# Mutational analysis of a minibinder against toxin CcdB

A methionine in a loop, close to a short strand and a helix bearing leucines, distinguished the site examined on the toxin CcdB.

Target sequence: MAQFDVYPNPNESSAALFPYLVDITNPLHDDLKLRVVVPLCSDGAAIRHLNPIFTIEGKAVYLSVMDIAGVPASLLSKAPVANLSEKHSEIIDAIDFLLNGF

Starting minibinder, 94 residues: SELEEEREELLDEFFELQAKVAEAQARYRELAARQEDEELLRRMLRAQFDAIKAMIRFRRAYLDNPGNIELAEERFEDAEEAYEEFVEALDEAA

The predicted pose of the binder on its target:
């Protein structure tokens, strides 16, 4: 698994709203039990100006930074479907805005 | 080891807290869609951000300082307090 890998959301109950998870875990951390993910959301929310929009598997989704979460690494057992490393700056800027903006 | 067991237990507790925060966030979305009192909206949003930031601080302490369980425990307690304040803000707006 690599930073910015995009995984299908394994939680069926939330997958309609959050079809994907982006792994943003800092590669310098060596804790194999915890990954940091941000869901990619299929539905527009009131905070869209905080959330960059991407196309994954032909679907428009946005980075829901407010839903950033830690998950067990075992949850990300499937193959990633995309990698967003080329959008690294947009992702980092959105997280920085979360930490510094409110 | 004893430290590894303590870290696993703390992480399990954190996942439980994270589930509670996610439930509170779902409740926030429902209340915010109907709330016309701007002050209550601001308090709910601020409490949500504070809870999310406290959880980020826990993750950093846990990952960056694996030998210092006491720091991670302190950050976990901070996250619990922020969660309780978030729920309190939601209850006031309900």
């Amino acid at each position: 698994m690599a930073q910015f890998d995009v995984y299908p959301n394994p939680n069926e109950s939330s997958a309609a709203l959050f079809p994907y998870l982006v792994d943003i875990t800092n590669p310098l951390h060596d804790d194999l039990k915890l990954r940091v993910v941000v869901p990619l959301c299929s539905d527009g929310a009131a905070i869209r100006h905080l959330n960059p929009i991407f196309t994954i598997e032909g679907k428009a989704v946005y980075l829901s930074v407010m839903d950033i979460a830690g998950v067990p690494a075992s949850l990300l057992s499937k193959a990633p479907v995309a990698n967003l490393s080329e959008k690294h700056s947009e992702i980092i800027d959105a997280i920085d805005f979360l930490l510094n903006g409110f | 080891s004893e430290l590894e067991e303590e870290r696993e237990e703390l992480l399990d507790e954190f996942f439980e807290l994270q589930a509670k925060v996610a439930e509170a966030q779902a409740r926030y979305r429902e209340l915010a869609a109907r709330q016309e009192d701007e002050e209550l909206l601001r308090r709910m949003l601020r409490a949500q951000f504070d809870a999310i930031k406290a959880m980020i601080r826990f993750r950093r302490a846990y990952l960056d300082n694996p030998g210092n369980i006491e720091l991670a425990e302190e950050r976990f307690e901070d996250a619990e307090e922020a969660y309780e304040e978030f729920v309190e803000a939601l209850d006031e707006a309900a």

All structures and outcomes came from computational models of the complex, not from measurements. Each variant was built on the best design so far, called the reference, and compared with it. All mutations were in the binder.

## 1. Gln18 to Glu and Arg59 to Phe

Gln18 in helix 1 became Glu, and Arg59 in helix 2 became Phe. Neither had assignable contacts, because the starting design could not be placed reliably on CcdB. The variant far outperformed it in silico and became the reference.

Phe59 lay against target Leu34, Val36, Ala69 and Gly70, while Glu18 hydrogen-bonded to the Gly70 backbone. This nonpolar patch plausibly suited a ring better than a charge, although neither mutation was tested alone.

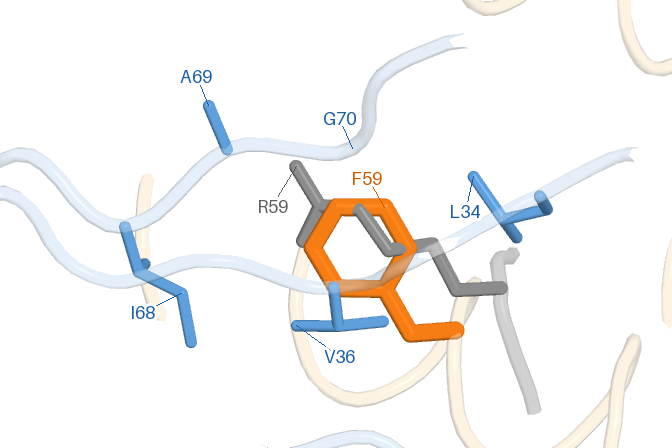
Arg59 to Phe near target Leu34, Val36 and Ala69, with the old side chain gray, the new one orange and target residues blue. In every panel, a dashed line is a polar contact in that particular model; the text counts only contacts that most of the models share.

## 2. Leu11 to Val and Arg57 to Gln

Leu11, which touched target Lys33 and Leu34, became Val, and Arg57, which had no stable partner, became Gln. The modelled interface was essentially unchanged, and the reference stayed. Val11 reached the same two residues, suggesting that a shorter aliphatic group sufficed.

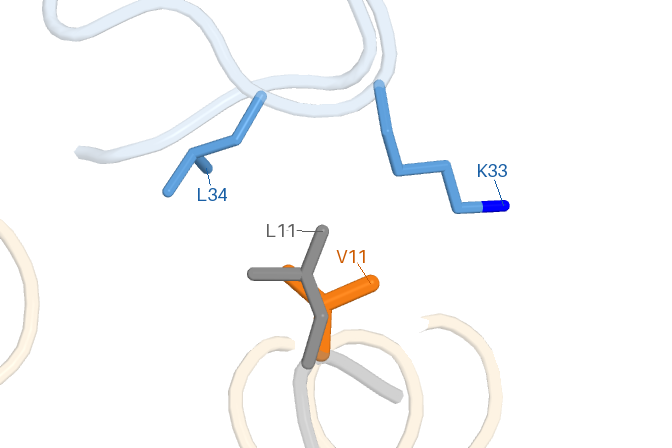
Leu11 to Val beside target Lys33 and Leu34.

## 3. Phe49 to Asn and Phe59 to Arg

Asn replaced Phe49, which rested on target Met66, Leu98 and Phe102, and Phe59 on the nonpolar patch reverted to Arg. The modelled interface deteriorated sharply, and both mutations were discarded.

Asn49 only grazed target Met66 and Leu98, and Arg59 retained just Ala69. Losing the ring at 59 was a likely cause, though Asn49 may have contributed.

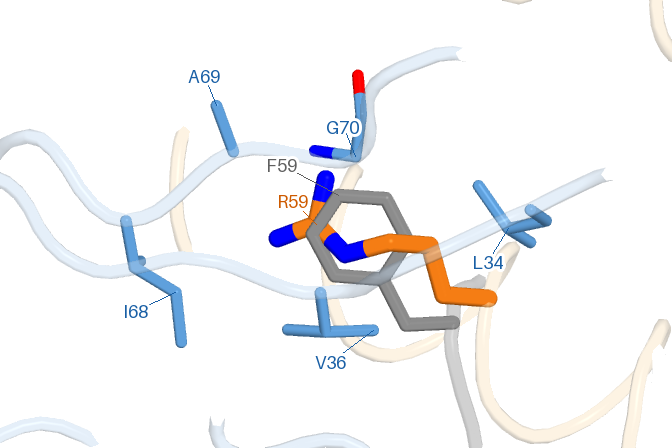
Phe59 to Arg near target Leu34, Val36 and Ala69.

## 4. Lys53 to Tyr and Ile56 to Tyr

Tyrosines replaced two helix 2 residues: Lys53, which brushed target Leu98 and Leu99, and Ile56, which sat against target Ile68 and Leu99. This variant greatly underperformed in silico and was dropped. It had no reliable placement, perhaps because one or both rings crowded the target surface.

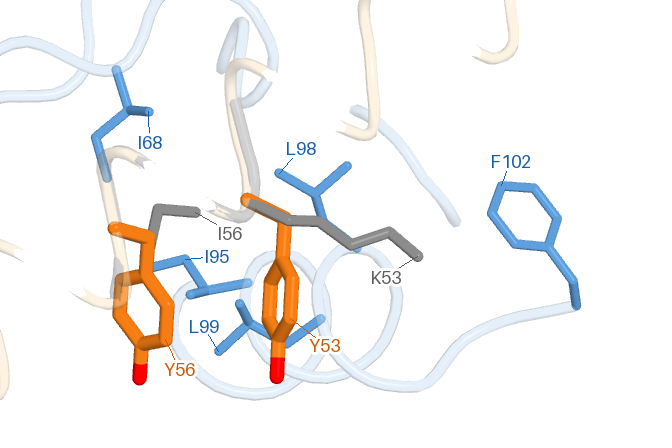
Lys53 to Tyr and Ile56 to Tyr, overlaid on the reference pose, near target Ile68, Leu98 and Leu99.

## 5. Phe15 to Tyr and Tyr62 to His

Phe15, in contact with target Leu34, Gly70, Val71 and Pro72, became Tyr, while Tyr62, also on Leu34, became His. The prediction deteriorated severely, so the reference stood. No dependable binding mode emerged. Greater polarity around target Leu34 may have been responsible, but the two effects could not be separated.

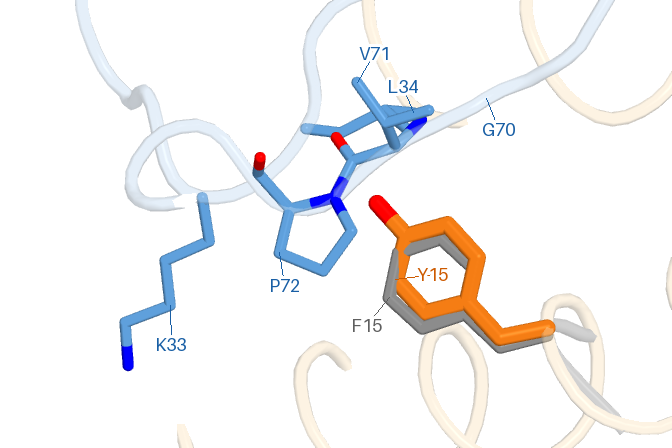
Phe15 to Tyr, overlaid on the reference pose, near target Leu34, Val71 and Pro72.

## 6. Glu8 to Ala and Ile56 to Val

Ala replaced Glu8, which formed a salt bridge with target Lys33, and Val replaced Ile56, the neighbour of target Ile68 and Leu99. The variant roughly matched the reference in silico and was not adopted. Val56 kept both contacts, whereas Ala8 had none, suggesting that the salt bridge was dispensable.

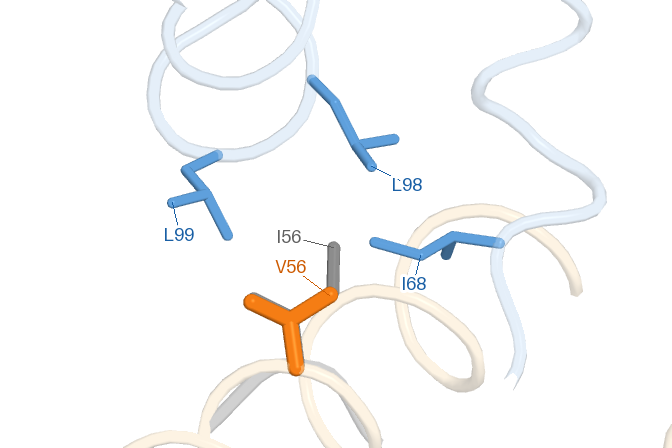
Ile56 to Val beside target Ile68, Leu98 and Leu99.

## 7. Arg57 to Phe and Leu63 to Ala

The unengaged Arg57 became Phe, and Leu63 became Ala. Leu63 had touched target His29 and Leu34, with a backbone hydrogen bond to that histidine. The variant underperformed heavily in silico and was set aside.

The binder could no longer be positioned with confidence. Removing the leucine's nonpolar packing offered one explanation, although an effect of Phe57 was not excluded.

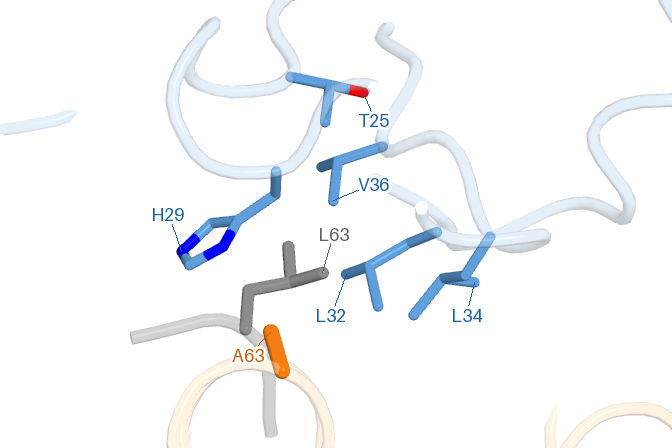
Leu63 to Ala near target His29, Leu32 and Leu34.

## 8. Glu16 to Arg and Phe49 to Ala

Glu16, with no persistent contact, became Arg, and Phe49, on target Met66, Leu98 and Phe102, became Ala. The modelled interface improved, and both mutations were carried forward. Arg16 found no partner and Ala49 only skimmed the same three residues, so the contacts did not explain the gain.

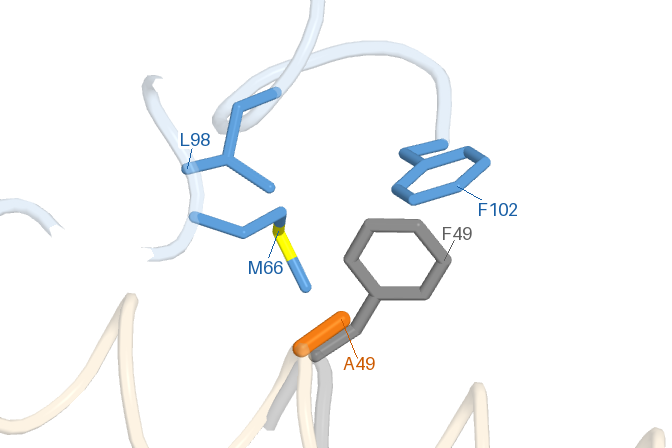
Phe49 to Ala beside target Met66, Leu98 and Phe102.

## 9. Ile52 to Ala

Ile52, which leaned on target Met66 from helix 2, was shortened to Ala. This single mutant outperformed the reference in silico and replaced it.

Ala52 still touched target Met66, Ala49 now packed against it too, and binder Arg29 reached target Leu17 and Phe18. Binder Arg7 lost its salt bridge to target Asp31, and Phe59 lost contact with target Leu34. The smaller side chain probably let the helices settle differently around the methionine.

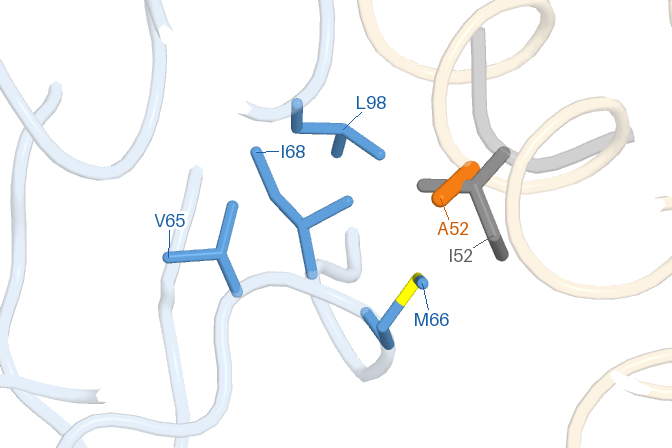
Ile52 to Ala near target Val65, Met66 and Ile68.

## 10. Phe15 to Glu and Ala49 to Met

Glu replaced Phe15, then on target Leu34, Val71 and Pro72, and Met replaced Ala49, on target Met66 and Phe102. The modelled interface deteriorated, and neither was kept.

Met49 added target Leu98, but Glu15 made no lasting contact, and binder Glu8, Glu18 and Leu45 each lost an interaction. Either the missing ring or renewed bulk beside target Met66 could have been responsible.

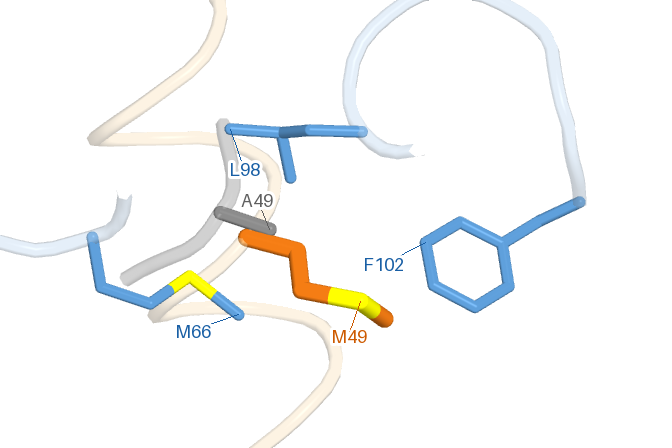
Ala49 to Met beside target Met66, Leu98 and Phe102.

## 11. Phe15 to Glu and Glu18 to Gln

Phe15 again became Glu, while Gln replaced Glu18, which touched target Ala69 and hydrogen-bonded to the Gly70 backbone. Performance in silico was about level, leaving the reference in place.

Gln18 preserved the hydrogen bond, and Glu15 again lacked a partner. Unless Gln18 compensated, the ring at 15 was expendable, which pointed toward Met49 as the previous variant's liability.

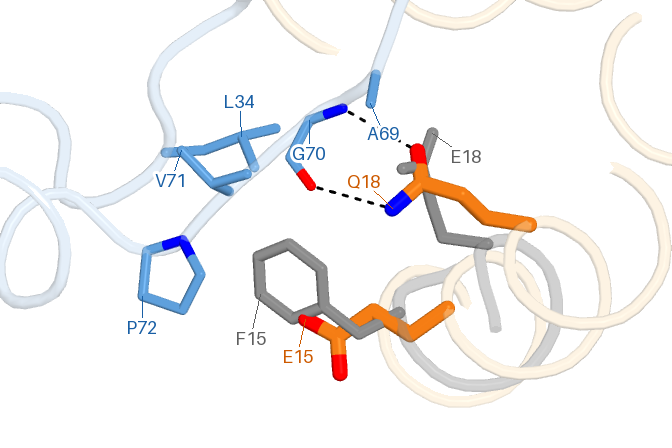
Phe15 to Glu and Glu18 to Gln near target Leu34, Gly70 and Pro72.

## 12. Arg29 to His and Arg57 to Tyr

Binder Arg29, which touched target Leu17 and Phe18 and formed a salt bridge with Asp67, became His, and the unengaged Arg57 became Tyr. The variant outperformed in silico and became the reference.

Binder His29 kept both nonpolar contacts, lay against target Asp67 and hydrogen-bonded to it. Tyr57 reached target Leu99, while binder Phe14, Gln25 and Leu45 gained contacts with target Gly70, Asp67 and Met66, respectively. Broader packing probably helped, but neither mutation could be credited alone.

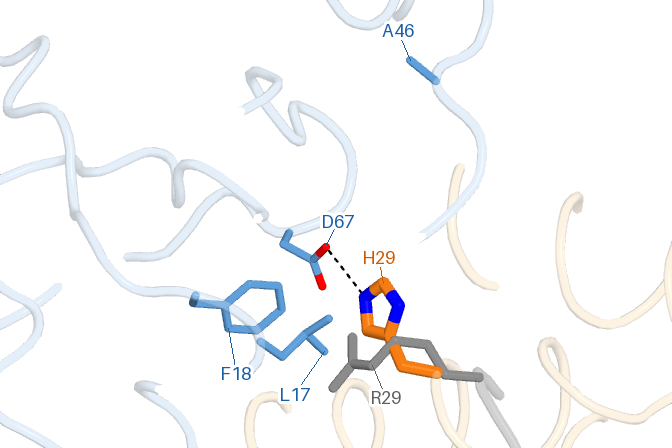
Arg29 to His near target Leu17, Phe18 and Asp67.

## 13. Asn68 to Asp

Asn68, a binder loop residue without a regular target contact, became Asp. The modelled interface held steady, and the mutation was not retained. Asp68 was equally unengaged, so its charge presumably mattered little.

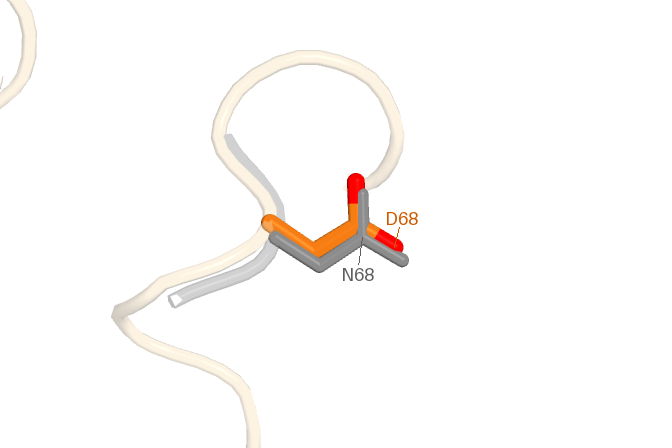
Asn68 to Asp, with no target residue near enough to draw.

## 14. Phe59 to Trp

Phe59, now against target Val36, Ile68, Ala69 and Gly70, was enlarged to Trp. A large deterioration of the modelled interface followed, and Phe was retained.

Trp59 kept these partners and added target Leu34, but binder Tyr62 lost its own contact with that leucine. The bulkier indole may have disturbed neighbouring packing despite touching more of the target.

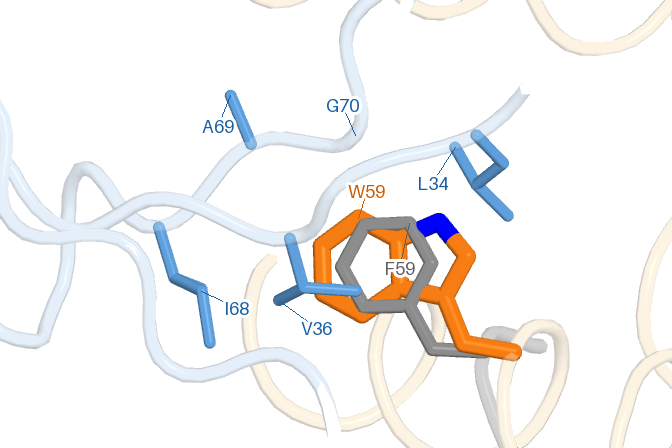
Phe59 to Trp among target Leu34, Val36, Ile68 and Ala69.

## 15. Arg60 to Asn

Arg60, in marginal contact with target Leu99, became Asn. The variant was comparable in silico, and the reference remained. Asn60 had no stable partner, and a new hydrogen bond from binder Gln48 to target Asp67 brought no evident benefit. The arginine apparently contributed little.

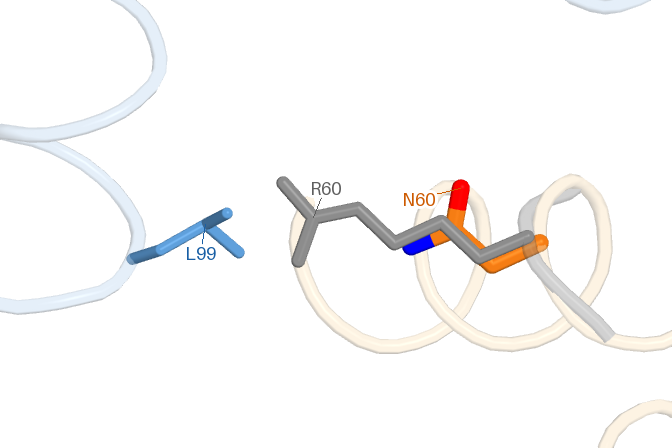
Arg60 to Asn near target Leu99.

## 16. Glu18 to Tyr and Arg60 to Met

Tyr replaced Glu18, the hydrogen-bond partner of target Gly70, and Met replaced Arg60 at the edge of target Leu99. The variant underperformed by a wide margin in silico and was rejected.

Tyr18 touched target Ala69 but lost the backbone hydrogen bond, and Met60 made no consistent contact. Because position 60 had tolerated Asn, the lost bond or the ring's bulk was the likelier cause.

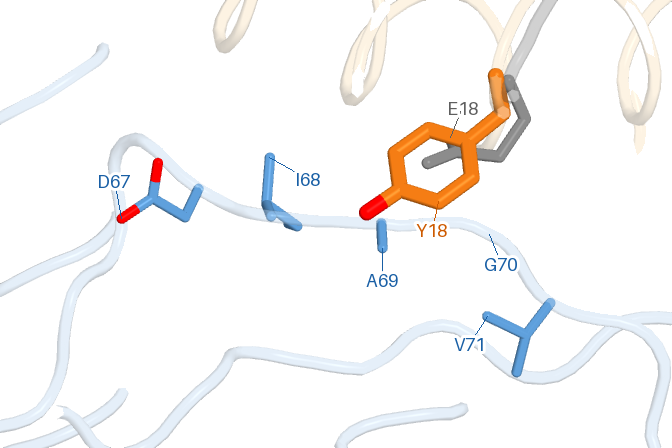
Glu18 to Tyr near target Ala69 and Gly70.

## Final design and target preferences

Variant 12 was the best overall, far outperforming the start in silico with a confidently predicted interface. It carried Glu16 to Arg, Gln18 to Glu, Arg29 to His, Phe49 to Ala, Ile52 to Ala, Arg57 to Tyr and Arg59 to Phe.

Final sequence: SELEEEREELLDEFFRLEAKVAEAQARYHELAARQEDEELLRRMLRAQADAAKAMIYFFRAYLDNPGNIELAEERFEDAEEAYEEFVEALDEAA

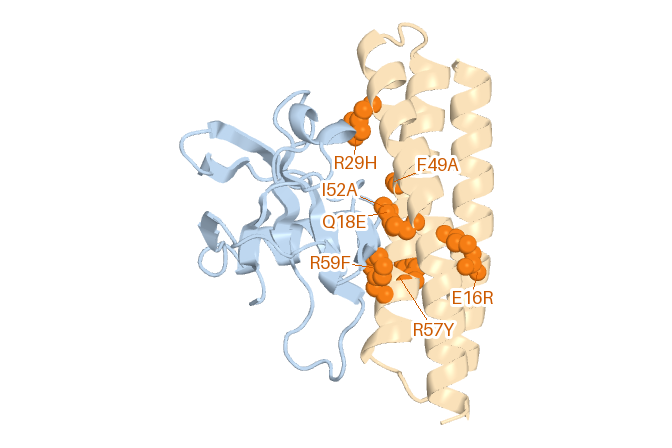
The final complex, with the target pale blue, the binder pale orange and side chains that differ from the start as orange spheres.

The predictions favored Phe at binder position 59, against target Val36 and Ile68 to Gly70, and Glu or Gln at 18 to hydrogen-bond to the Gly70 backbone. Around target Met66 they favored small side chains: Ala at 52 and probably at 49. Ile or Val at 56 suited target Ile68 and Leu99. Paired mutations gave more tentative support to binder His29 beside target Asp67, Tyr57 on target Leu99, and Tyr62 and Leu63 over target Leu34.

The clearest substitution to avoid was Trp at 59. Arg at 59, Tyr at 18, Met at 49, Ala at 63, tyrosines at 53 and 56, and Tyr15 with His62 were also disfavored, though only in double mutants. Overall, the models preferred closely fitted nonpolar side chains and a hydrogen bond to the target backbone over added bulk.